How does a nanobody grip a site that mixes greasy side chains with stretches of polar backbone? Nonpolar surfaces must fit together closely, while backbone groups that give up water need new hydrogen-bond partners. That is the problem posed by our target, an ATPase from Ahniella affigens, possibly a single domain of it.

Target sequence: MTHSLTIERRLPGPLERVWRYVADSELRSQWLAAGDLVPKPDAALELVWRNDQLSEATDLRPAGFAEVSSAVCTILSIEPPRHLRFDWPGVGEVTIDLSESSAGVLLRLTHRAIPNLAMRHMVGAGWHAHLDILVALIDGTQAPSFWSHWQTLKRQYESAANT

Starting nanobody: QVQLVESGGGSVQAGGSLRLSCAASGTTGSIAVIGWFRQAPGKEREGVAALMLMFGLSYYADSVKGRFTVSLDNAKNTVYLQMNSLKPEDTALYYCAAVRVIRSDDPFSKDYDYWGQGTQVTVSA

In silico complex, binder last:
């Protein structure tokens, strides 16, 4: 049995600015993970997380987490500036779609084929926390500190699944 | 490349505790999973515990749940296996293993890239 999730965020535009935060390694590292993105199908995408850098100095990394984590993903499809889909081995398949409206840019993130419920809680809280930081960056507001925000969200995801 | 060295094995009476260490060296920054495996005489190697380092997510074989705990010390690049309430059935050679890329949704798949030499745990009745 596999699991899936979808998270949406509304962001100020323009679309091309939001896309740069997905596609550019330096900009993406400010809310998610570093890694050069070659925009073609079947290219490797190595994502490198340093979540301490997304956290205030007093917001300590929980026990059991590596200081630096990485994943070698594969791009399945990409259509700049609107669409990225990649495979994350052992964790699932991620799709990021951007669309414009009069209200700004809608970012839709879908993560499918998550192998178990424990991982769904982890990646759900992870995407939620990372996307909250992205929204704060683009809005020019104070971002939440990653580790404490993630832990609060994880508890919420766990409670919702148990009901 | 990655080198893994286990330590902390020994002999203990049933009900006792031991803490195993898996010290990692080399290019360790991209390790995704560290797993503990064991092999008793005449048996196949089996998974015991695993830690997904990106998610801080621990997995345990049913036979050890509630008795064993895996943890990480980032400063020492060391993963620990705390073994409590030990039973004679836990007697085995214990190995740590590491993989850079998750290739299976089963953390106890033996498809790991790097393996230590093992440390012996002996539990007497």
């Amino acid at each position: 049995m596999t699991h899936s999730l979808t998270i949406e965020r509304r962001l100020p535009g323009p679309l091309e600015r939001v896309w740069r935060y997905v596609a550019d390694s330096e900009l993406r590292s400010q809310w998610l993970a570093a890694g050069d993105l070659v925009p073609k199908p079947d290219a490797a995408l190595e994502l490198v997380w340093r979540n301490d850098q997304l956290s205030e100095a007093t917001d300590l990394r929980p026990a059991g987490f590596a200081e630096v984590s990485s994943a070698v993903c594969t791009i399945l499809s990409i259509e700049p500036p609107r669409h990225l889909r990649f495979d994350w081995p052992g964790v699932g398949e991620v799709t990021i779609d951007l669309s414009e409206s009069s209200a700004g840019v809608l970012l839709r993130l879908t993560h499918r084929a998550i192998p178990n419920l424990a991982m769904r809680h982890m990646v759900g809280a992870g995407w939620h926390a990372h996307l909250d930081i992205l929204v704060a960056l683009i809005d020019g507001t104070q971002a939440p500190s990653f580790w404490s925000h993630w832990q609060t969200l994880k508890r919420q995801y766990e409670s919702a699944a148990n009901t | 490349q990655v080198q893994l060295v286990e330590s902390g094995g020994g002999s203990v009476q049933a009900g006792g505790s031991l803490r195993l260490s898996c010290a990692a060296s080399g290019t360790t920054g991209s390790i995704a999973v560290i797993g503990w495996f064991r092999q008793a005489p005449g048996k196949e190697r089996e998974g015991v515990a695993a830690l997904m380092l990106m998610f801080g997510l621990s997995y345990y074989a049913d036979s050890v749940k509630g008795r064993f705990t895996v943890s990480l010390d980032n400063a020492k690049n060391t993963v620990y296996l705390q073994m409590n309430s030990l039973k004679p059935e836990d007697t085995a050679l214990y190995y740590c293993a590491a993989v850079r890329v998750i290739r299976s949704d089963d953390p106890f798949s033996k498809d790991y890239d790097y393996w230590g030499q093992g440390t012996q745990v002996t539990v007497s009745a």

However plausible they look, all structures and binding effects here are computed, not measured. Numbering is sequential along each chain rather than by an antibody scheme, and residues belong to the binder unless identified as the target's. Each step is built on and compared with the reference, the best design so far.

## Step 1: Position 101

Q: Val101 in CDR3 rests against the target's Val72 and Pro89. What does p.Val101Ser do?

A: Predicted binding is about the same, so the reference stays. Serine only grazes target Val72 and loses Pro89, suggesting that valine's packing here contributes little.

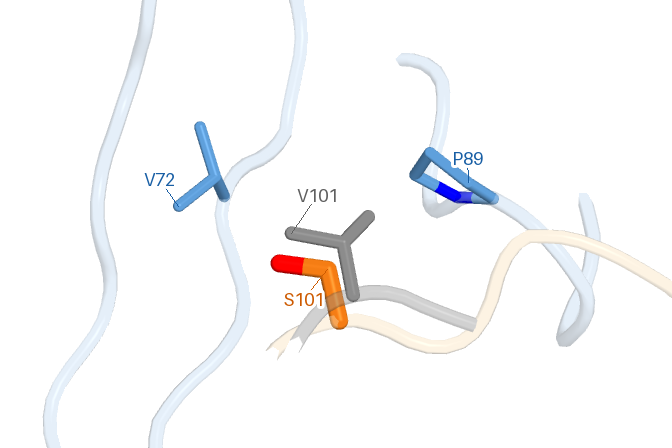
The p.Val101Ser change, with the old side chain gray, the new one orange, and target Val72 and Pro89 blue. The close-ups each come from a single predicted structure, whose polar contacts are dashed; only those that persist from model to model count as bonds in the text.

## Step 2: Position 54

Q: Met54 in CDR2 nestles among the target's Trp49, Ser69, Ser70 and Trp88. How does p.Met54Tyr fare?

A: Predicted binding is far weaker, and methionine stays. No reliable pose emerges. Flexible methionine probably adapts to the tryptophans in a way that a rigid ring with a polar tip cannot.

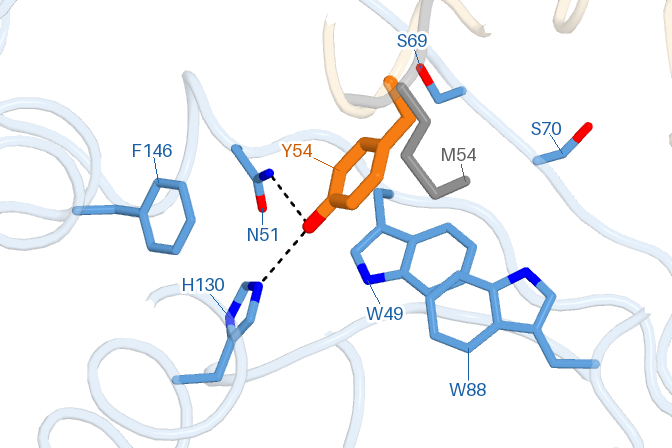
The p.Met54Tyr change amid target residues including Trp49, Ser69, Ser70 and Trp88.

## Step 3: Position 56

Q: Gly56 in CDR2 brushes the target's loop at Gly64 and Phe65. What follows from p.Gly56Glu?

A: The result is weaker predicted binding, and glycine remains. The variant's placement is uncertain. There may be little room for a side chain, or CDR2 may need glycine's unusual backbone freedom.

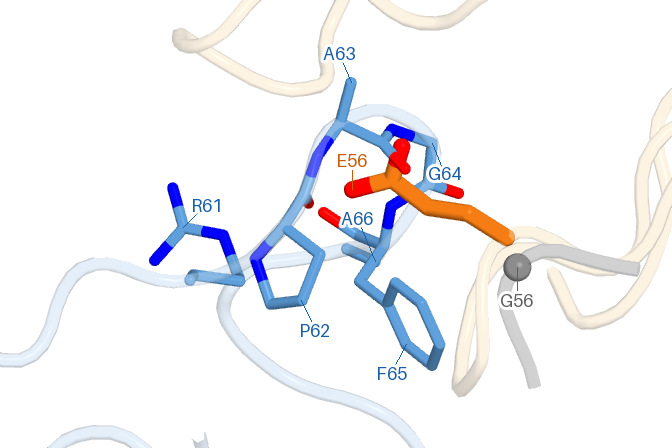
The p.Gly56Glu variant laid onto the reference pose, beside target Arg61 through Ala66.

## Step 4: Position 55

Q: Phe55 in CDR2 meets the target's strand residues Trp88 and Val91 and helix residues Met122 and Val123. What happens with p.Phe55Ser?

A: Predicted binding becomes much weaker, so the change is dropped. There is no dependable pose, but a small hydroxyl-bearing side chain would presumably leave this hydrophobic cluster unfilled.

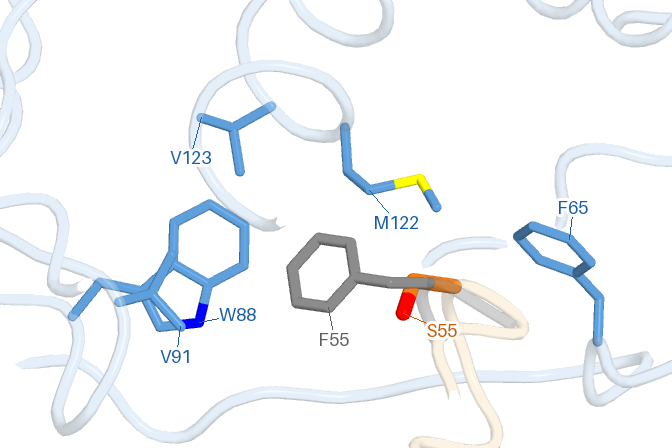
The p.Phe55Ser variant laid onto the reference pose, with target Phe65, Trp88, Val91, Met122 and Val123.

## Step 5: Positions 32 and 103

Q: Neither Ala32 in CDR1 nor Arg103 in CDR3 touches the target consistently. What would you expect of p.Ala32Gly + p.Arg103Gly?

A: The pair gives far weaker predicted binding and is discarded. The complex cannot be modelled with confidence, and direct contacts offer no explanation. Added glycines may loosen the loops, though this step cannot separate their effects.

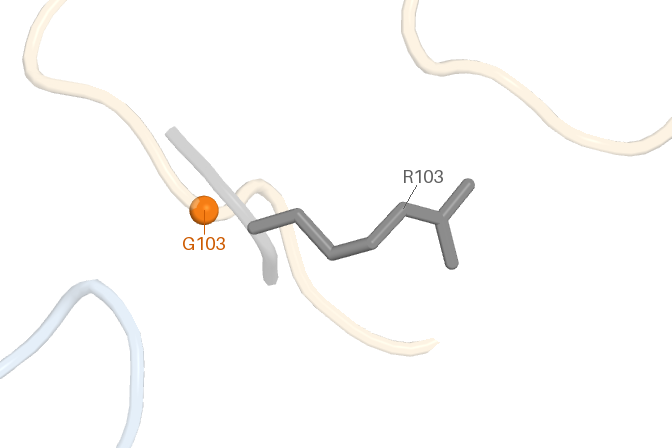
The p.Arg103Gly change laid onto the reference pose, with no target residue close enough to draw.

## Step 6: Position 56

Q: Gly56 still lies lightly against the target's Gly64 and Phe65. What about a nonpolar replacement, p.Gly56Leu?

A: Predicted binding is weaker, and the reference stands. Again the pose is uncertain. Since charged and nonpolar residues both do worse, size or backbone geometry is a likelier cause than charge.

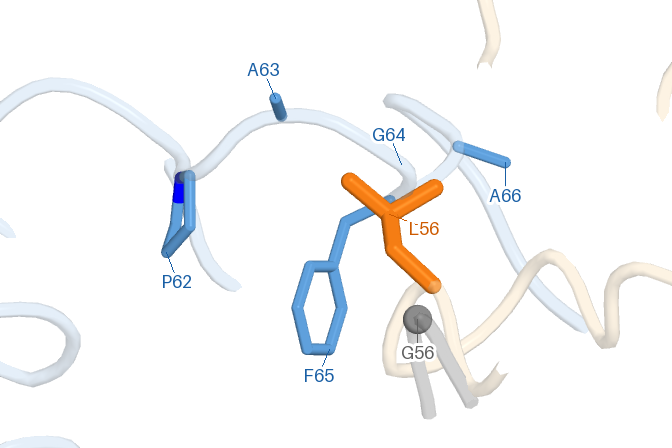
The p.Gly56Leu variant laid onto the reference pose, beside target Pro62 through Ala66.

## Step 7: Position 52

Q: Met52 in CDR2 leans on Met119 in a target helix. How does p.Met52Ile compare?

A: Predicted binding is stronger, and this becomes the reference. Isoleucine only skims target Met119, but Ser104 in CDR3 now hydrogen-bonds to the backbone of target Gly90 and rests against target Pro115. The benefit may be indirect, with the shorter, branched side chain letting CDR3 settle differently.

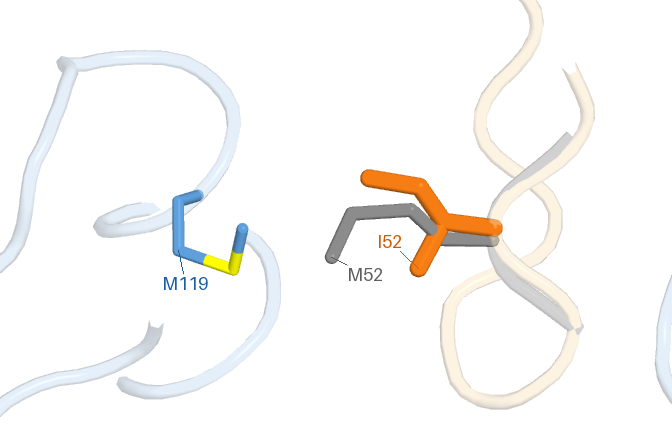
The p.Met52Ile change next to target Met119.

## Step 8: Position 53

Q: Leu53 in CDR2 shares a backbone-to-backbone hydrogen bond with the target's Ala66. What comes of p.Leu53Ala?

A: Stronger predicted binding makes this the new reference. Alanine keeps the bond and also packs against target Ala66, although Leu72 loses target Gly64 and Ser104 loses its bond to target Gly90. A methyl group may fit more comfortably where the backbones meet.

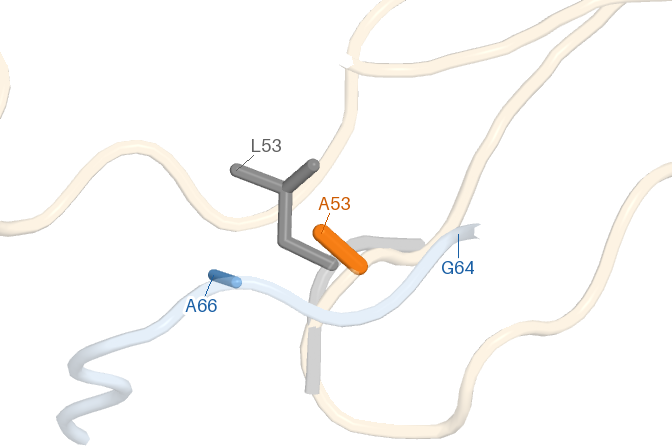
The p.Leu53Ala change with target Gly64 and Ala66.

## Step 9: Position 102

Q: Ile102 in CDR3 lies against the target's Gly90 and Val91. Where does p.Ile102Ala lead?

A: It leads to much weaker predicted binding, so isoleucine is retained. No trustworthy pose is found. Alanine is probably too short to cover this edge of the target's hydrophobic patch.

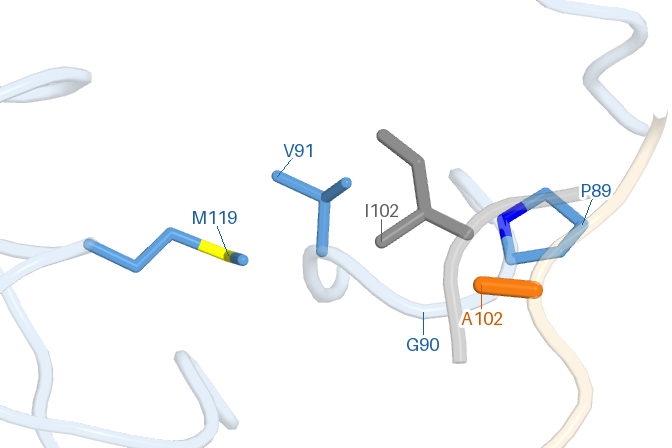
The p.Ile102Ala variant laid onto the reference pose, with target Pro89, Gly90, Val91 and Met119.

## Step 10: Position 32

Q: Ala32 has no lasting contact with the target. What does p.Ala32Gly do alone?

A: Predicted binding is far weaker, and the reference is unchanged. The variant has no well-defined pose, and contacts do not explain the loss. With its present neighbours, alanine may help maintain the shape of CDR1.

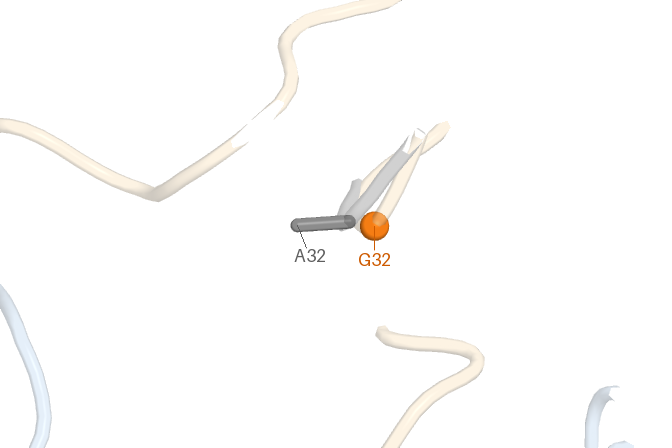
The p.Ala32Gly variant laid onto the reference pose, with no target residue near enough to show.

## Step 11: Position 31

Q: Next door in CDR1, Ile31 also lacks a regular partner on the target. What is the effect of p.Ile31Leu?

A: Predicted binding is essentially unchanged, and the change is not carried forward. Leucine finds no steady contact either, so the isomers seem interchangeable in this setting.

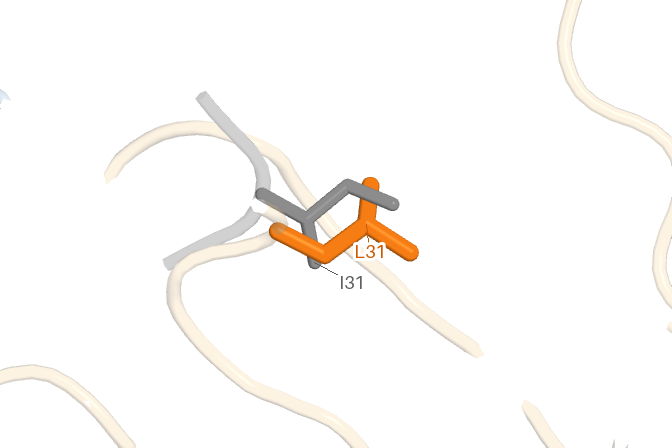
The p.Ile31Leu change, with no target residue within drawing range.

## Step 12: Positions 56 and 105

Q: Gly56 grazes the target's Gly64 and Phe65, while Asp105 in CDR3 just reaches target Pro115. What happens with p.Gly56Trp + p.Asp105His?

A: Predicted binding is much weaker, and neither change is kept. Tryptophan presses against target Gly64 and Phe65, while histidine hydrogen-bonds to target Asp87 and touches target Pro89. The pose shifts, bringing Leu57 onto target Met119 and Val101 onto target Ser70 and Ala71. However, Ala53 loses its bond and packing with target Ala66, and Met54 loses target Ser70. The new contacts apparently cannot repay the disturbance of CDR2, though neither change is isolated here.

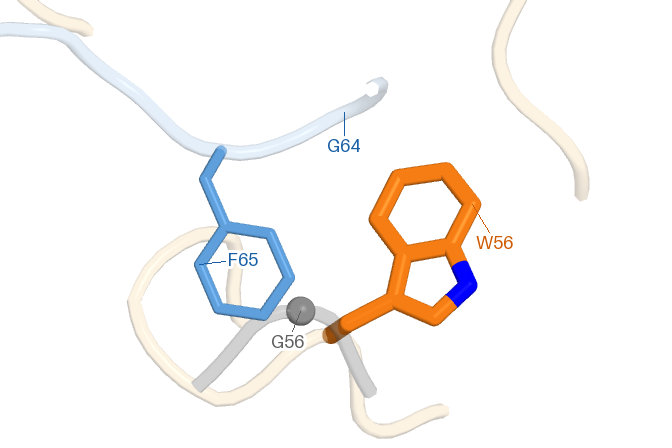
The p.Gly56Trp change beside target Gly64 and Phe65.

## Step 13: Position 55

Q: Phe55 now contacts the target's Trp88, Val91, Met119, Met122 and Val123. How does p.Phe55Ile turn out?

A: Far weaker predicted binding leaves phenylalanine in place. The variant cannot be positioned reliably. Together with the serine result, this suggests that the site needs the size and flat shape of the ring as well as hydrophobicity.

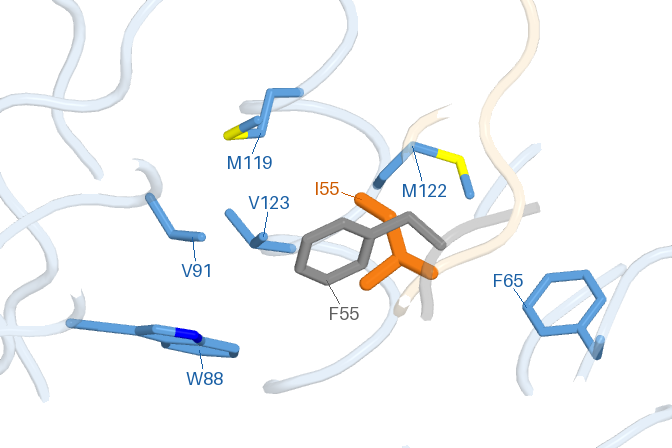
The p.Phe55Ile variant laid onto the reference pose, with target Phe65, Trp88, Val91, Met119, Met122 and Val123.

## Step 14: Position 28

Q: Thr28 in CDR1 makes no persistent target contact. What do you expect from p.Thr28Ile?

A: Predicted binding is stronger, and isoleucine joins the reference. It has no steady contact itself, but neighbouring Gly29 gains a backbone-to-backbone hydrogen bond with target Ser70. The change may favor a loop conformation that brings those backbones together.

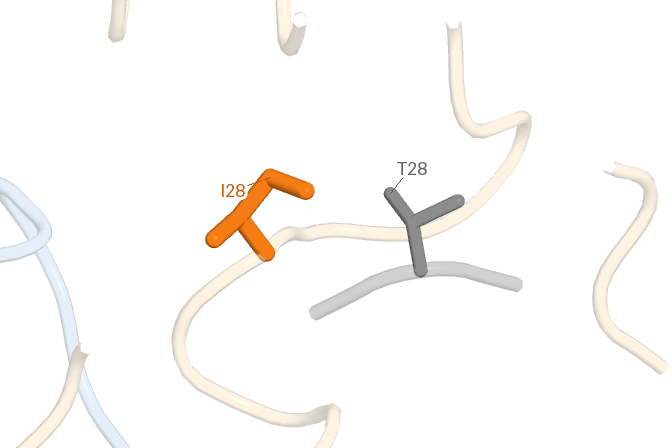
The p.Thr28Ile change, with the old binder laid onto the new pose and no target residue close enough to draw.

## Step 15: Positions 31 and 32

Q: Ile31 and Ala32 still have no steady target contacts. What does the combination p.Ile31Leu + p.Ala32Gly give?

A: It gives stronger predicted binding, and both changes enter the reference. Neither residue engages the target, but Ser104 and Asp105 gain hydrogen bonds to target Asn116, and Ile102 trades target Gly90 for Val91. Separately, the leucine was neutral and the glycine very harmful. Perhaps glycine lets leucine repack in a way that repositions CDR3, though Ile28, absent from those earlier steps, may also matter.

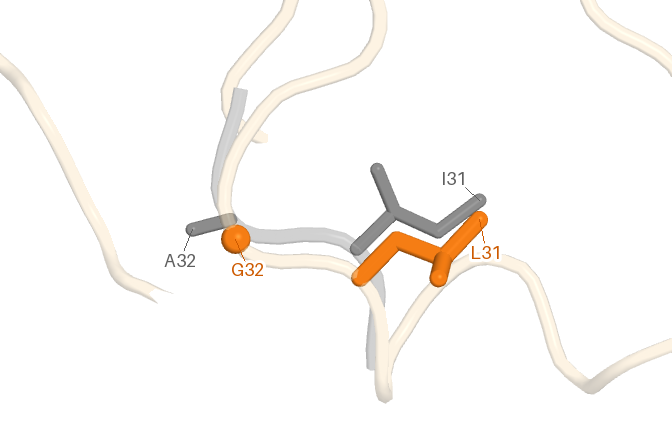
The p.Ile31Leu + p.Ala32Gly changes, with no target residue near enough to show.

## Step 16: Positions 29 and 53

Q: Gly29 hydrogen-bonds to the backbone of target Ser70, and Ala53 both packs against target Ala66 and bonds to its backbone. What results from p.Gly29Asn + p.Ala53Ile?

A: Predicted binding is far weaker, so the reference holds. No convincing pose emerges. Larger side chains may obstruct the close approach of the backbones, but either change, or both, could be responsible.

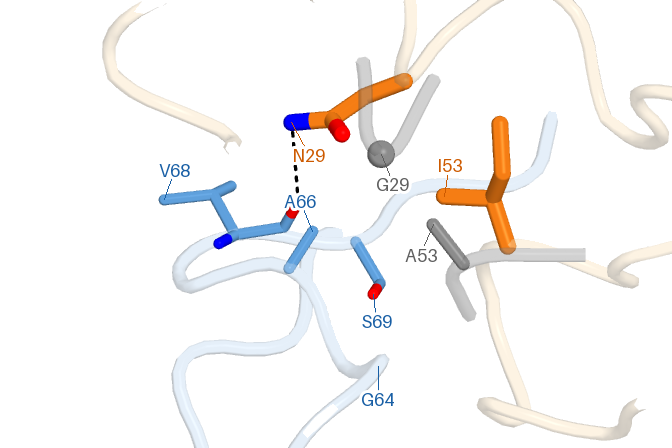
The p.Gly29Asn + p.Ala53Ile changes with target Gly64, Ala66, Val68 and Ser69.

## What this target asks of a binder

The best design comes from step 15 and carries p.Thr28Ile + p.Ile31Leu + p.Ala32Gly + p.Met52Ile + p.Leu53Ala. Its predicted binding is far stronger than the starting nanobody's, and its interface is modelled with confidence.

Final sequence: QVQLVESGGGSVQAGGSLRLSCAASGTIGSLGVIGWFRQAPGKEREGVAALIAMFGLSYYADSVKGRFTVSLDNAKNTVYLQMNSLKPEDTALYYCAAVRVIRSDDPFSKDYDYWGQGTQVTVSA

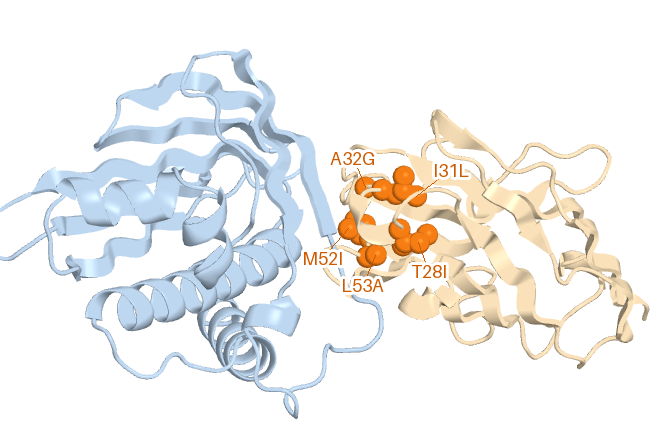
The whole final complex, with the target pale blue, the binder pale orange, and side chains that differ from the start as orange spheres.

The predictions favor a closely fitted hydrophobic centre. That means flexible Met54 against the target's Trp49 and Trp88, aromatic Phe55 between the target's strand and helix, and a sizeable aliphatic residue, Ile102, on target Val91. Position 101 is more forgiving, accepting valine or serine.

Around that centre, the favored design uses hydrogen bonds. Small residues, Gly29 and Ala53, pair with the backbones of target Ser70 and Ala66. Framework Asn74 bonds to the backbone of target Phe65 and Glu67, while polar Ser104 and Asp105 meet target Asn116. Ile28, Ile52 and the Leu31–Gly32 pair appear to help indirectly, perhaps by shaping the loops.

The predictions argue against tyrosine at 54, losing the ring at 55, replacing Gly56, trimming Ile102 to alanine, or enlarging positions 29 and 53 together. They favor glycine at 32 only in the company of Ile28 and Leu31, and they disfavor new contacts that come at the cost of CDR2's fit against the target.